User: The target is dihydroneopterin aldolase from Alphaproteobacteria, and the site is a largely helical surface with adjoining loops. The binder is a nanobody, numbered sequentially rather than by an antibody scheme.

Target: MKTGNALRISEIPHSGIHFEEMTVSLRDHVLSAMIGIHDHEQLAEQRIRVNLELSRLCPVTDHEPERNTFGIDSLADLVEAIVGEGHTNLVESLAEKIAACCLDIPLSKSVRVRVEKLDIIEDAASVGIEIERRNEMEMTQ

Starting nanobody: EVQLVESGGGVVQPGGSLRLSCVASRIDYDRDFLAWYRQTPGNQRDWLATILQRPRIIYADSVKGRFTVSRDNAKNTVYLQMNSLRPEDTALYYCRDFLTNYWGQGTLVTVSS

Co-folded model of the target and the binder:
């Protein structure tokens, strides 16, 4: 069985390979999305705002700076791809899809995703949800 | 370093089919995050499909049902099968590795009679 998203003990430093924990953030990314207004209603194009923080272990290599920073534009583009897949009934479902895809990135530890509808409640700036999801890890201490 | 080479583009009549290939010099199949994009004249690249690690593939609504992604890990190749092609599918088609943010050079698809 492959556990491709799980952290592997053999990749943790004490053999000369160094890893750094890094957080890659996407803040206040506004998109147009086809989201359900309420259960059983038609999907409508709405503005949503996505925030996410992805925590990863990144191997430190001497001379490849792009390898040490999972590109911020890659996160935005991944979010855009997931939103562009099409019809999603609830912002919670969209947040779960984003989180799951982020956790499929190798060496990812956890992700926090917030998705907000911007055009739904006149007296509020937004309404939405925030979730945090983690990859399965071996607990050693 | 990652190199991505697209091929299989060409001229096809409306309603026809093409299969594009993206050969990657280094694919870690535990880390597959390859995507297909296209760029029409005078505009930005449009996302078409992304292959994820566990044979999960997500598609843009505009191509769902007409385009299919598959892969052959033994050949380090990802394919885009395009069916029922329309003139608006005319574009330069790219593959991209999200993990390294590398793009291929593109392969041109022209749909015209």
């Amino acid at each position: 069985m492959k556990t491709g998203n799980a952290l592997r003990i053999s990749e943790i430093p004490h053999s000369g390979i160094h890893f750094e924990e890094m957080t890659v953030s996407l803040r206040d990314h506004v998109l147009s999305a086809m989201i359900g207004i309420h259960d059983h209603e038609q999907l409508a194009e709405q503005r949503i705002r996505v925030n996410l923080e992805l925590s990863r272990l990144c191997p430190v290599t001497d001379h490849e700076p792009e390898r040490n920073t999972f590109g911020i534009d890659s996160l935005a583009d991944l979010v855009e791809a997931i939103v562009g897949e099409g019809h999603t009934n609830l912002v919670e479902s969209l947040a779960e899809k984003i989180a799951a895809c982020c956790l499929d990135i190798p060496l990812s530890k956890s992700v926090r995703v917030r998705v907000e509808k911007l055009d739904i409640i006149e007296d509020a700036a937004s309404v939405g949800i925030e979730i945090e999801r983690r990859n399965e890890m071996e607990m050693t201490q | 370093e990652v190199q991505l080479v697209e091929s299989g583009g060409g001229v096809v009549q409306p309603g026809g089919s093409l299969r594009l290939s993206c050969v990657a010099s280094r694919i870690d199949y535990d880390r597959d995050f390859l995507a297909w994009y296209r760029q029409t004249p005078g505009n930005q690249r449009d996302w078409l499909a992304t292959i994820l690690q566990r044979p999960r593939i997500i598609y843009a609504d505009s191509v769902k049902g007409r385009f299919t992604v598959s892969r052959d890990n033994a050949k380090n190749t990802v394919y885009l099968q395009m069916n029922s092609l329309r003139p608006e599918d005319t574009a330069l088609y790219y593959c991209r590795d999200f993990l390294t943010n590398y793009w291929g050079q593109g392969t041109l698809v022209t749909v015209s009679s």

How does it sit?

Advisor: Every structure and binding outcome here is computed, not measured. The nanobody's Phe33, in CDR1, rests on target Asp104 and Ile105, while CDR2 meets target Ile82, Glu85, Cys101 and Asp104. Framework Trp47 covers target Ala81. In CDR3, Arg96 forms a salt bridge with target Asp77, and Phe98 lies against target Leu78. Each design is compared with its parent, the best design so far.

User: Is R56Y/I58V likely to strengthen binding?

Advisor: No, it is predicted to weaken it greatly. In the parent's CDR2, Arg56 grazes target Lys97 and Cys101, and Ile58 packs against target Ile82 and Glu85. Valine may reach less well, but the variant has no reliable pose, and neither mutation can be singled out.

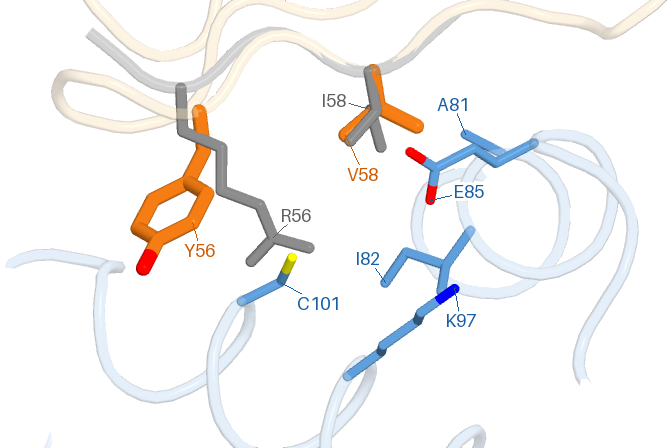
R56Y/I58V overlaid on the parent's pose, with old side chains gray, new ones orange, and target residues including Ile82, Glu85 and Cys101 blue. These views use one predicted model apiece and draw its polar contacts as dashes; some don't hold up in repeat predictions, and the text doesn't count them.

User: Assess whether L52V damages binding.

Advisor: It does; predicted binding suffers. Leu52 in CDR2 contacts target Cys101, and with valine the nanobody cannot be placed confidently. The shorter side chain probably falls short of this nonpolar spot.

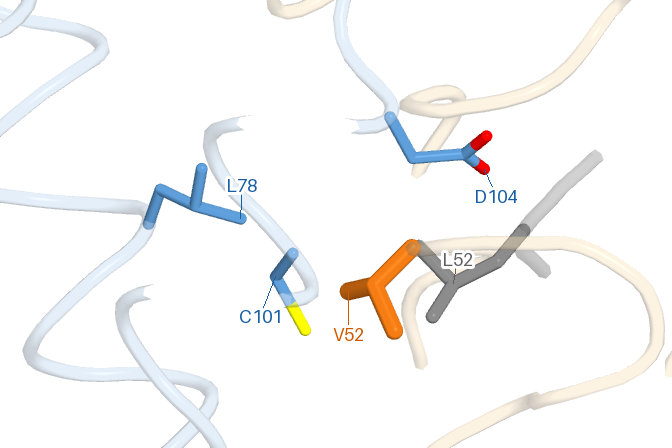
L52V beside target Leu78, Cys101 and Asp104.

User: Does L52V/N101H cost us anything?

Advisor: Yes, a great deal of predicted binding. Besides shortening the side chain on target Cys101, it replaces CDR3's Asn101, which only skims target Asp73 and Ser74. Histidine seems to add harm, though there is no dependable pose to show why.

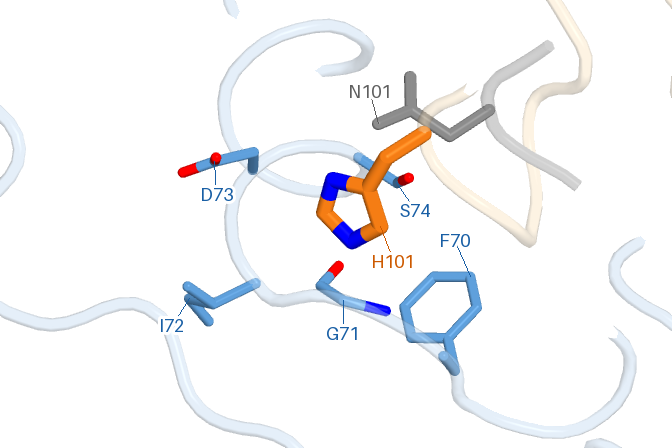
N101H near target Phe70, Asp73 and Ser74.

User: How would you characterise the impact of T50Y on the bound state?

Advisor: The modelled bound state is destabilised. Thr50 in CDR2 hardly reaches target Ala81, and the tyrosine variant finds no settled placement. The gap may be too small for a ring.

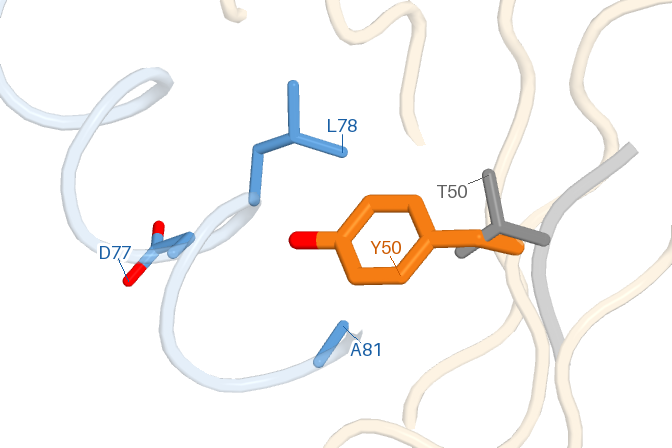
T50Y with target Asp77, Leu78 and Ala81.

User: Is the T50V variant a poorer binder than the parent?

Advisor: No, it is predicted to be a far better one, and it becomes the parent. Valine is about threonine's size but has a methyl in place of the hydroxyl, and it now packs against target Ala81. That suggests the spot suits a small nonpolar group. The pose also shifts: nanobody Tyr37 gains a hydrogen bond to target Asp77, and nanobody Trp47 trades target Gly84 and Glu85 for Asp77.

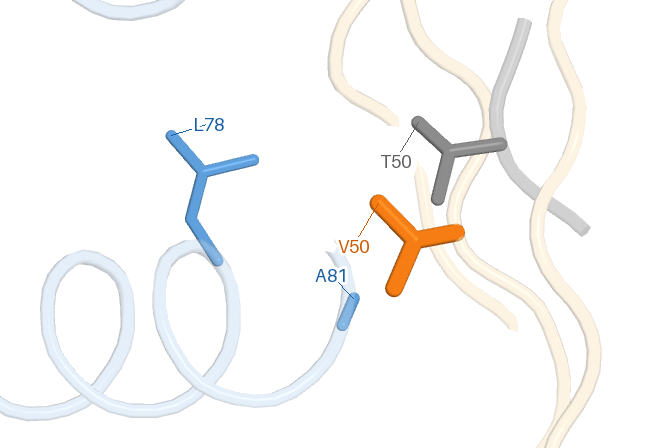
T50V beside target Leu78 and Ala81.

User: Is F33P/R56Y likely to strengthen binding?

Advisor: No, much weaker binding is expected. The parent's Phe33 covers target Asp104 and Ile105, and its Arg56 now forms a salt bridge with target Glu85. Both the aromatic ring and the charge go, and proline may also distort CDR1. No credible pose remains.

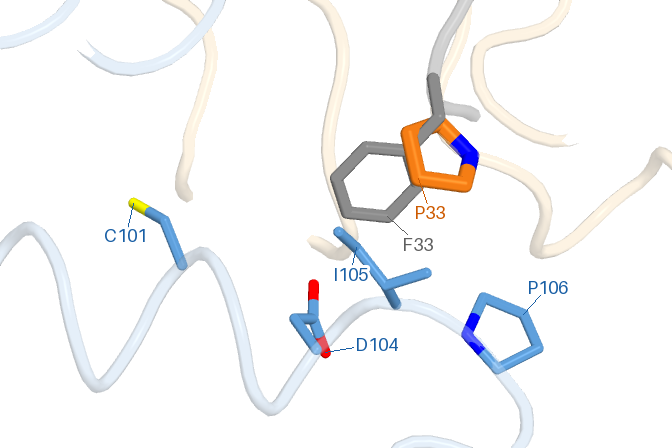
F33P near target Asp104, Ile105 and Pro106.

User: Assess whether L52F/R96S damages binding.

Advisor: It does; computed binding suffers badly, and the placement becomes uncertain. The parent's Leu52 lightly brushes target Leu78 and Cys101, while its Arg96 pairs with target Asp73 and leans on Ser74. Serine cannot keep that salt bridge, a plausible cause, although this design does not separate the mutations.

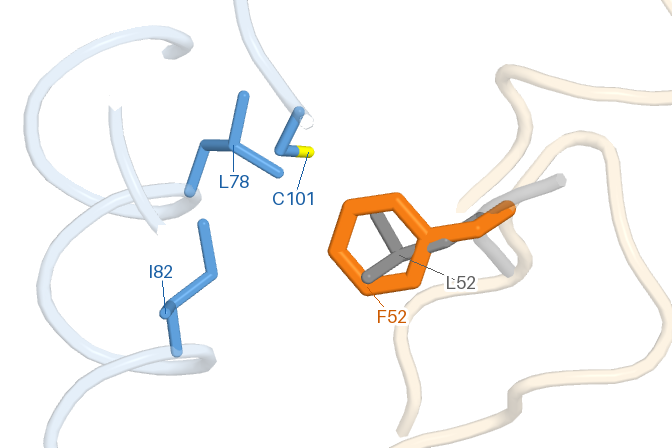
L52F overlaid on the parent's pose, with target Leu78, Ile82 and Cys101.

User: Does F33D/L52I cost us anything?

Advisor: Yes, the predicted loss is large, with no trustworthy pose. Aspartate puts a negative charge where nanobody Phe33 met target Asp104 and Ile105, which could repel the first and suit the second poorly. Isoleucine simultaneously changes the branching near target Leu78 and Cys101.

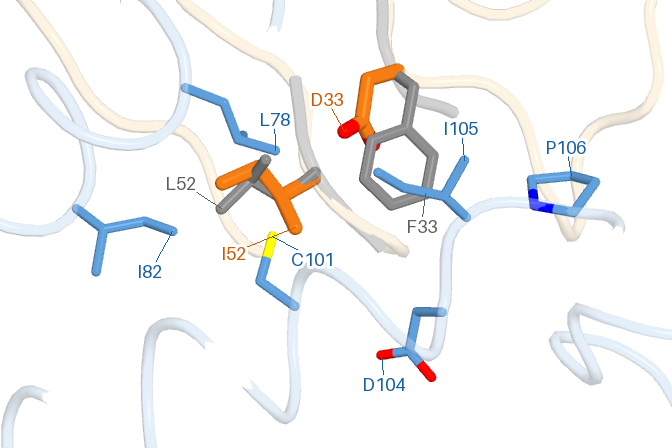
F33D/L52I overlaid on the parent's pose, with target Leu78, Cys101, Asp104 and Ile105.

User: What is the impact of T100K on the bound state?

Advisor: It is strongly destabilised in the prediction. Thr100 in CDR3 rests against target Asn68. A long, charged lysine may not fit where compact threonine does, but without a clear pose that remains an inference.

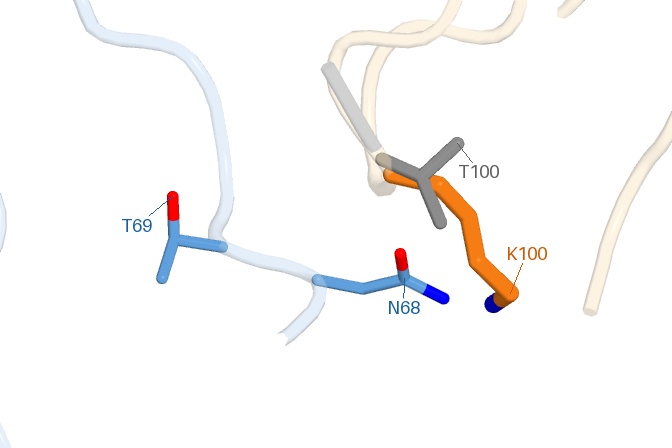
T100K overlaid on the parent's pose, beside target Asn68 and Thr69.

User: Is F33S/R56N a poorer binder than the parent?

Advisor: Yes, it is predicted to be far poorer, with no convincing placement. Serine offers target Asp104 and Ile105 much less surface than phenylalanine, and neutral asparagine cannot keep the salt bridge to target Glu85. Either loss could matter.

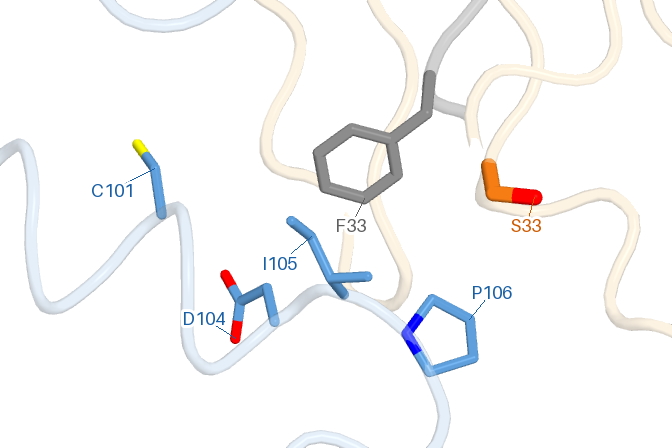
F33S near target Asp104, Ile105 and Pro106.

User: Is R56Y/L99Y likely to strengthen binding?

Advisor: No, modelled binding weakens sharply, and the pose is unresolved. The nanobody again gives up the charge paired with target Glu85. Its Leu99, in CDR3, sits against target Ile105 and Pro106, where tyrosine might be too bulky.

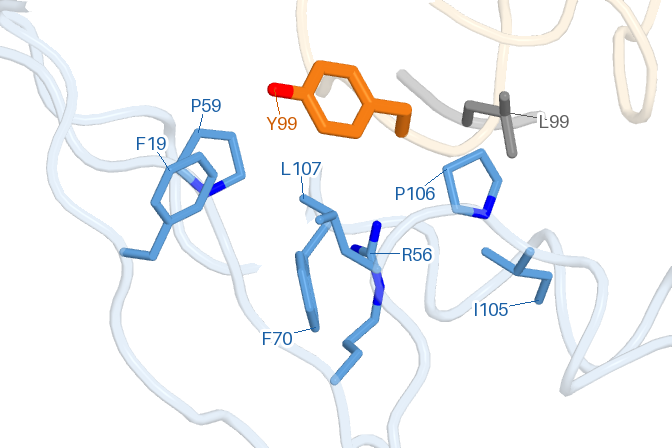
L99Y with target Phe70, Ile105 and Pro106.

User: Assess whether R31L/P55G damages binding.

Advisor: It doesn't; predicted binding improves, and both mutations join T50V in the parent. Neither position 31 in CDR1 nor 55 in CDR2 touches the target steadily, before or after. Their neighbours gain contacts, however: nanobody Tyr29 meets target Pro106, and nanobody Arg54 forms a salt bridge with target Asp104. Swapping rigid proline for glycine may let CDR2 adjust, but the credit belongs to the pair.

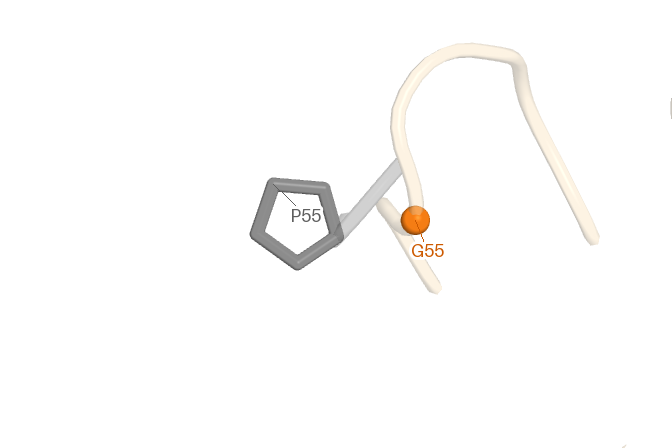
P55G, with no target residue near enough to draw.

User: Does D30I/F33H cost us anything?

Advisor: Yes, much of the predicted binding. The parent's Phe33 spans target Asp104, Ile105 and Pro106, whereas the more polar histidine keeps only Pro106. Nanobody Asp30 has no steady partner, and its replacement reaches target Glu11. The pose shifts, and nanobody Arg56 loses its salt bridge to target Glu85. The new contacts apparently do not compensate.

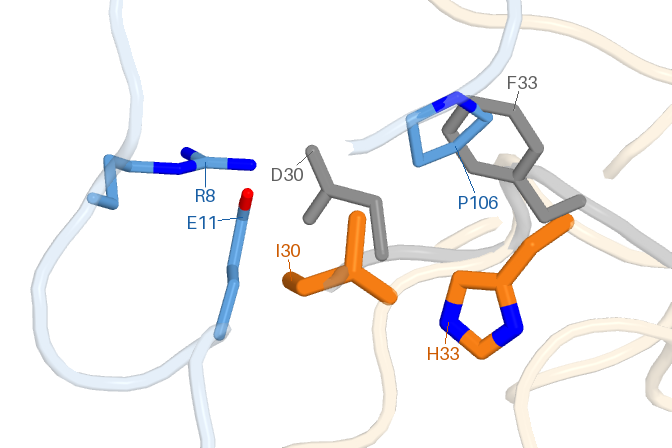
D30I/F33H with the parent overlaid on the new pose, near target Arg8, Glu11 and Pro106.

User: How would you characterise the impact of F33L/L52F?

Advisor: The computed bound state is stabilised, and this design becomes the parent. Nanobody Leu33 keeps only target Ile105, but Phe52 spreads over target Leu78, Cys101 and Asp104, where leucine met just Cys101. As the pose shifts, nanobody Val50 reaches target Leu78 and Gln53 reaches target Pro106, although Tyr37 loses its hydrogen bond to target Asp77.

Shrinking one hydrophobic side chain may make room for enlarging the other. Since Phe52 also appears in the unfavourable L52F/R96S design, its value may depend on the mutations that accompany it.

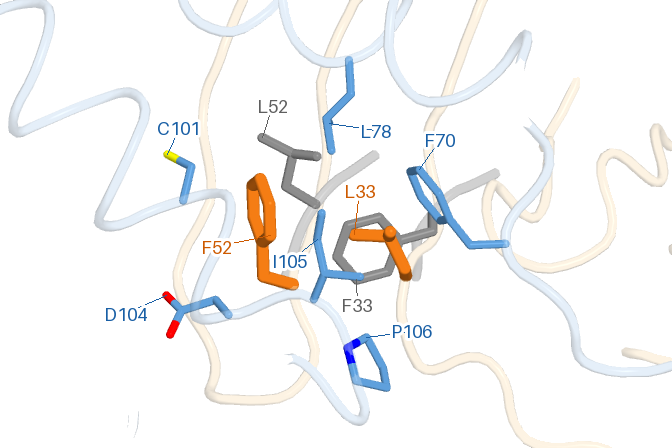
F33L/L52F with target Leu78, Cys101, Asp104 and Ile105.

User: Is F52Y/F98Y a poorer binder than the parent?

Advisor: Yes, it is expected to be far poorer. Each ring gains a hydroxyl. Nanobody Tyr52 hydrogen-bonds to the backbone of target Cys101 and touches Ile105, but leaves target Leu78. Nanobody Tyr98 keeps the backbone hydrogen bond to target Ser74 but loses its packing against Asp77. The shifted pose also breaks hydrogen bonds from nanobody Tyr59 and Asp61 to target Glu85 and Gly86. Accommodating one or both hydroxyls seems to cost more than the new bond returns.

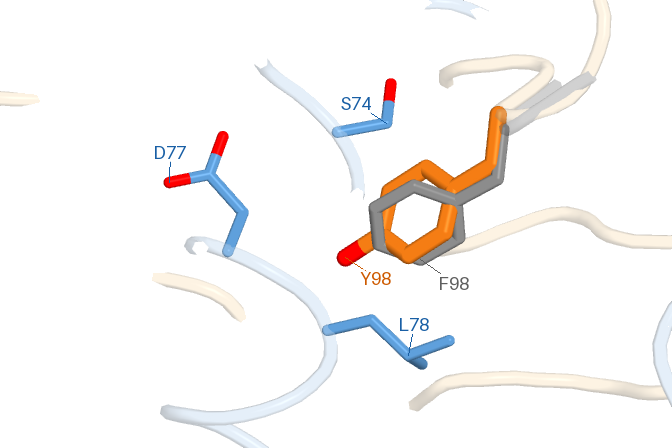
F98Y beside target Ser74, Asp77 and Leu78.

User: Is F52R/Q53L likely to strengthen binding?

Advisor: No, it is predicted to weaken it greatly. Nanobody Arg52 stays on target Cys101 and forms a salt bridge with Asp104, but no longer covers Leu78. Nanobody Leu53 loses glutamine's contact with target Pro106. In the altered pose, nanobody Val50 also leaves target Leu78, and nanobody Arg56 loses its own bridge to target Asp104. The new charge pair thus appears to replace an existing one while nonpolar packing is sacrificed.

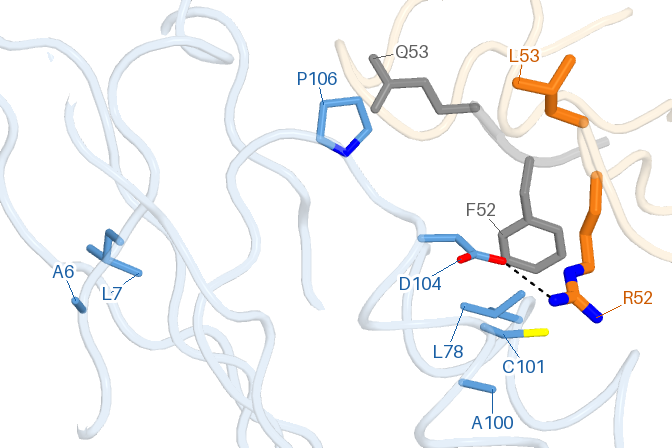
F52R/Q53L with target Leu78, Cys101, Asp104 and Pro106.

User: Which design is best overall?

Advisor: R31L/F33L/T50V/L52F/P55G, which has a confidently modelled interface and is predicted to bind far better than the start.

Its sequence is: EVQLVESGGGVVQPGGSLRLSCVASRIDYDLDLLAWYRQTPGNQRDWLAVIFQRGRIIYADSVKGRFTVSRDNAKNTVYLQMNSLRPEDTALYYCRDFLTNYWGQGTLVTVSS

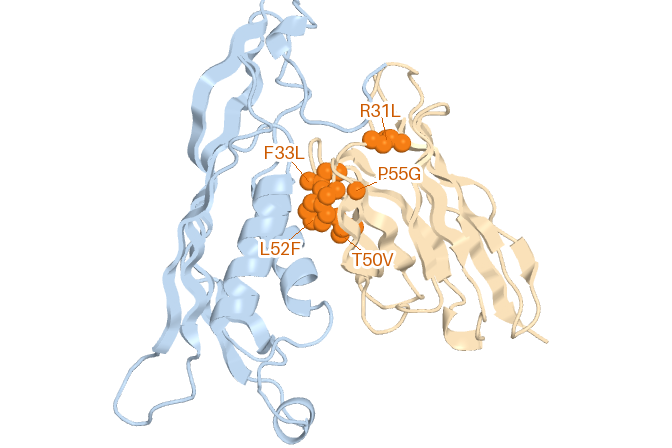
The whole complex, with the target pale blue, the nanobody pale orange and the mutated side chains as orange spheres.

User: What does this target want from a binder?

Advisor: The predictions favour a hydrophobic centre with carefully sized side chains. On the nanobody, that means small Val50 against target Leu78, aromatic Phe52 across target Leu78 and Cys101, and Leu33 on target Ile105. Nanobody Trp47 and Ile58 cover the area around target Ala81, while Phe98 meets target Leu78 and Leu99 meets target Phe70 and Pro106.

Around that centre, they favour positive charges facing the target's acids: nanobody Arg54 and Arg56 at target Asp104, Lys64 at target Glu85, and Arg96 at target Asp77. Loop positions without direct contacts, such as the nanobody's 31 and 55, can matter too.

Among single nanobody mutations, the predictions disfavour a bulky ring at 50, a shorter side chain at 52 and lysine at 100. Less certainly, because the mutations come in pairs, they argue against polar residues or proline at 33, hydroxyls on the rings at 52 and 98, a charge at 52, and removing the arginines at 56 or 96.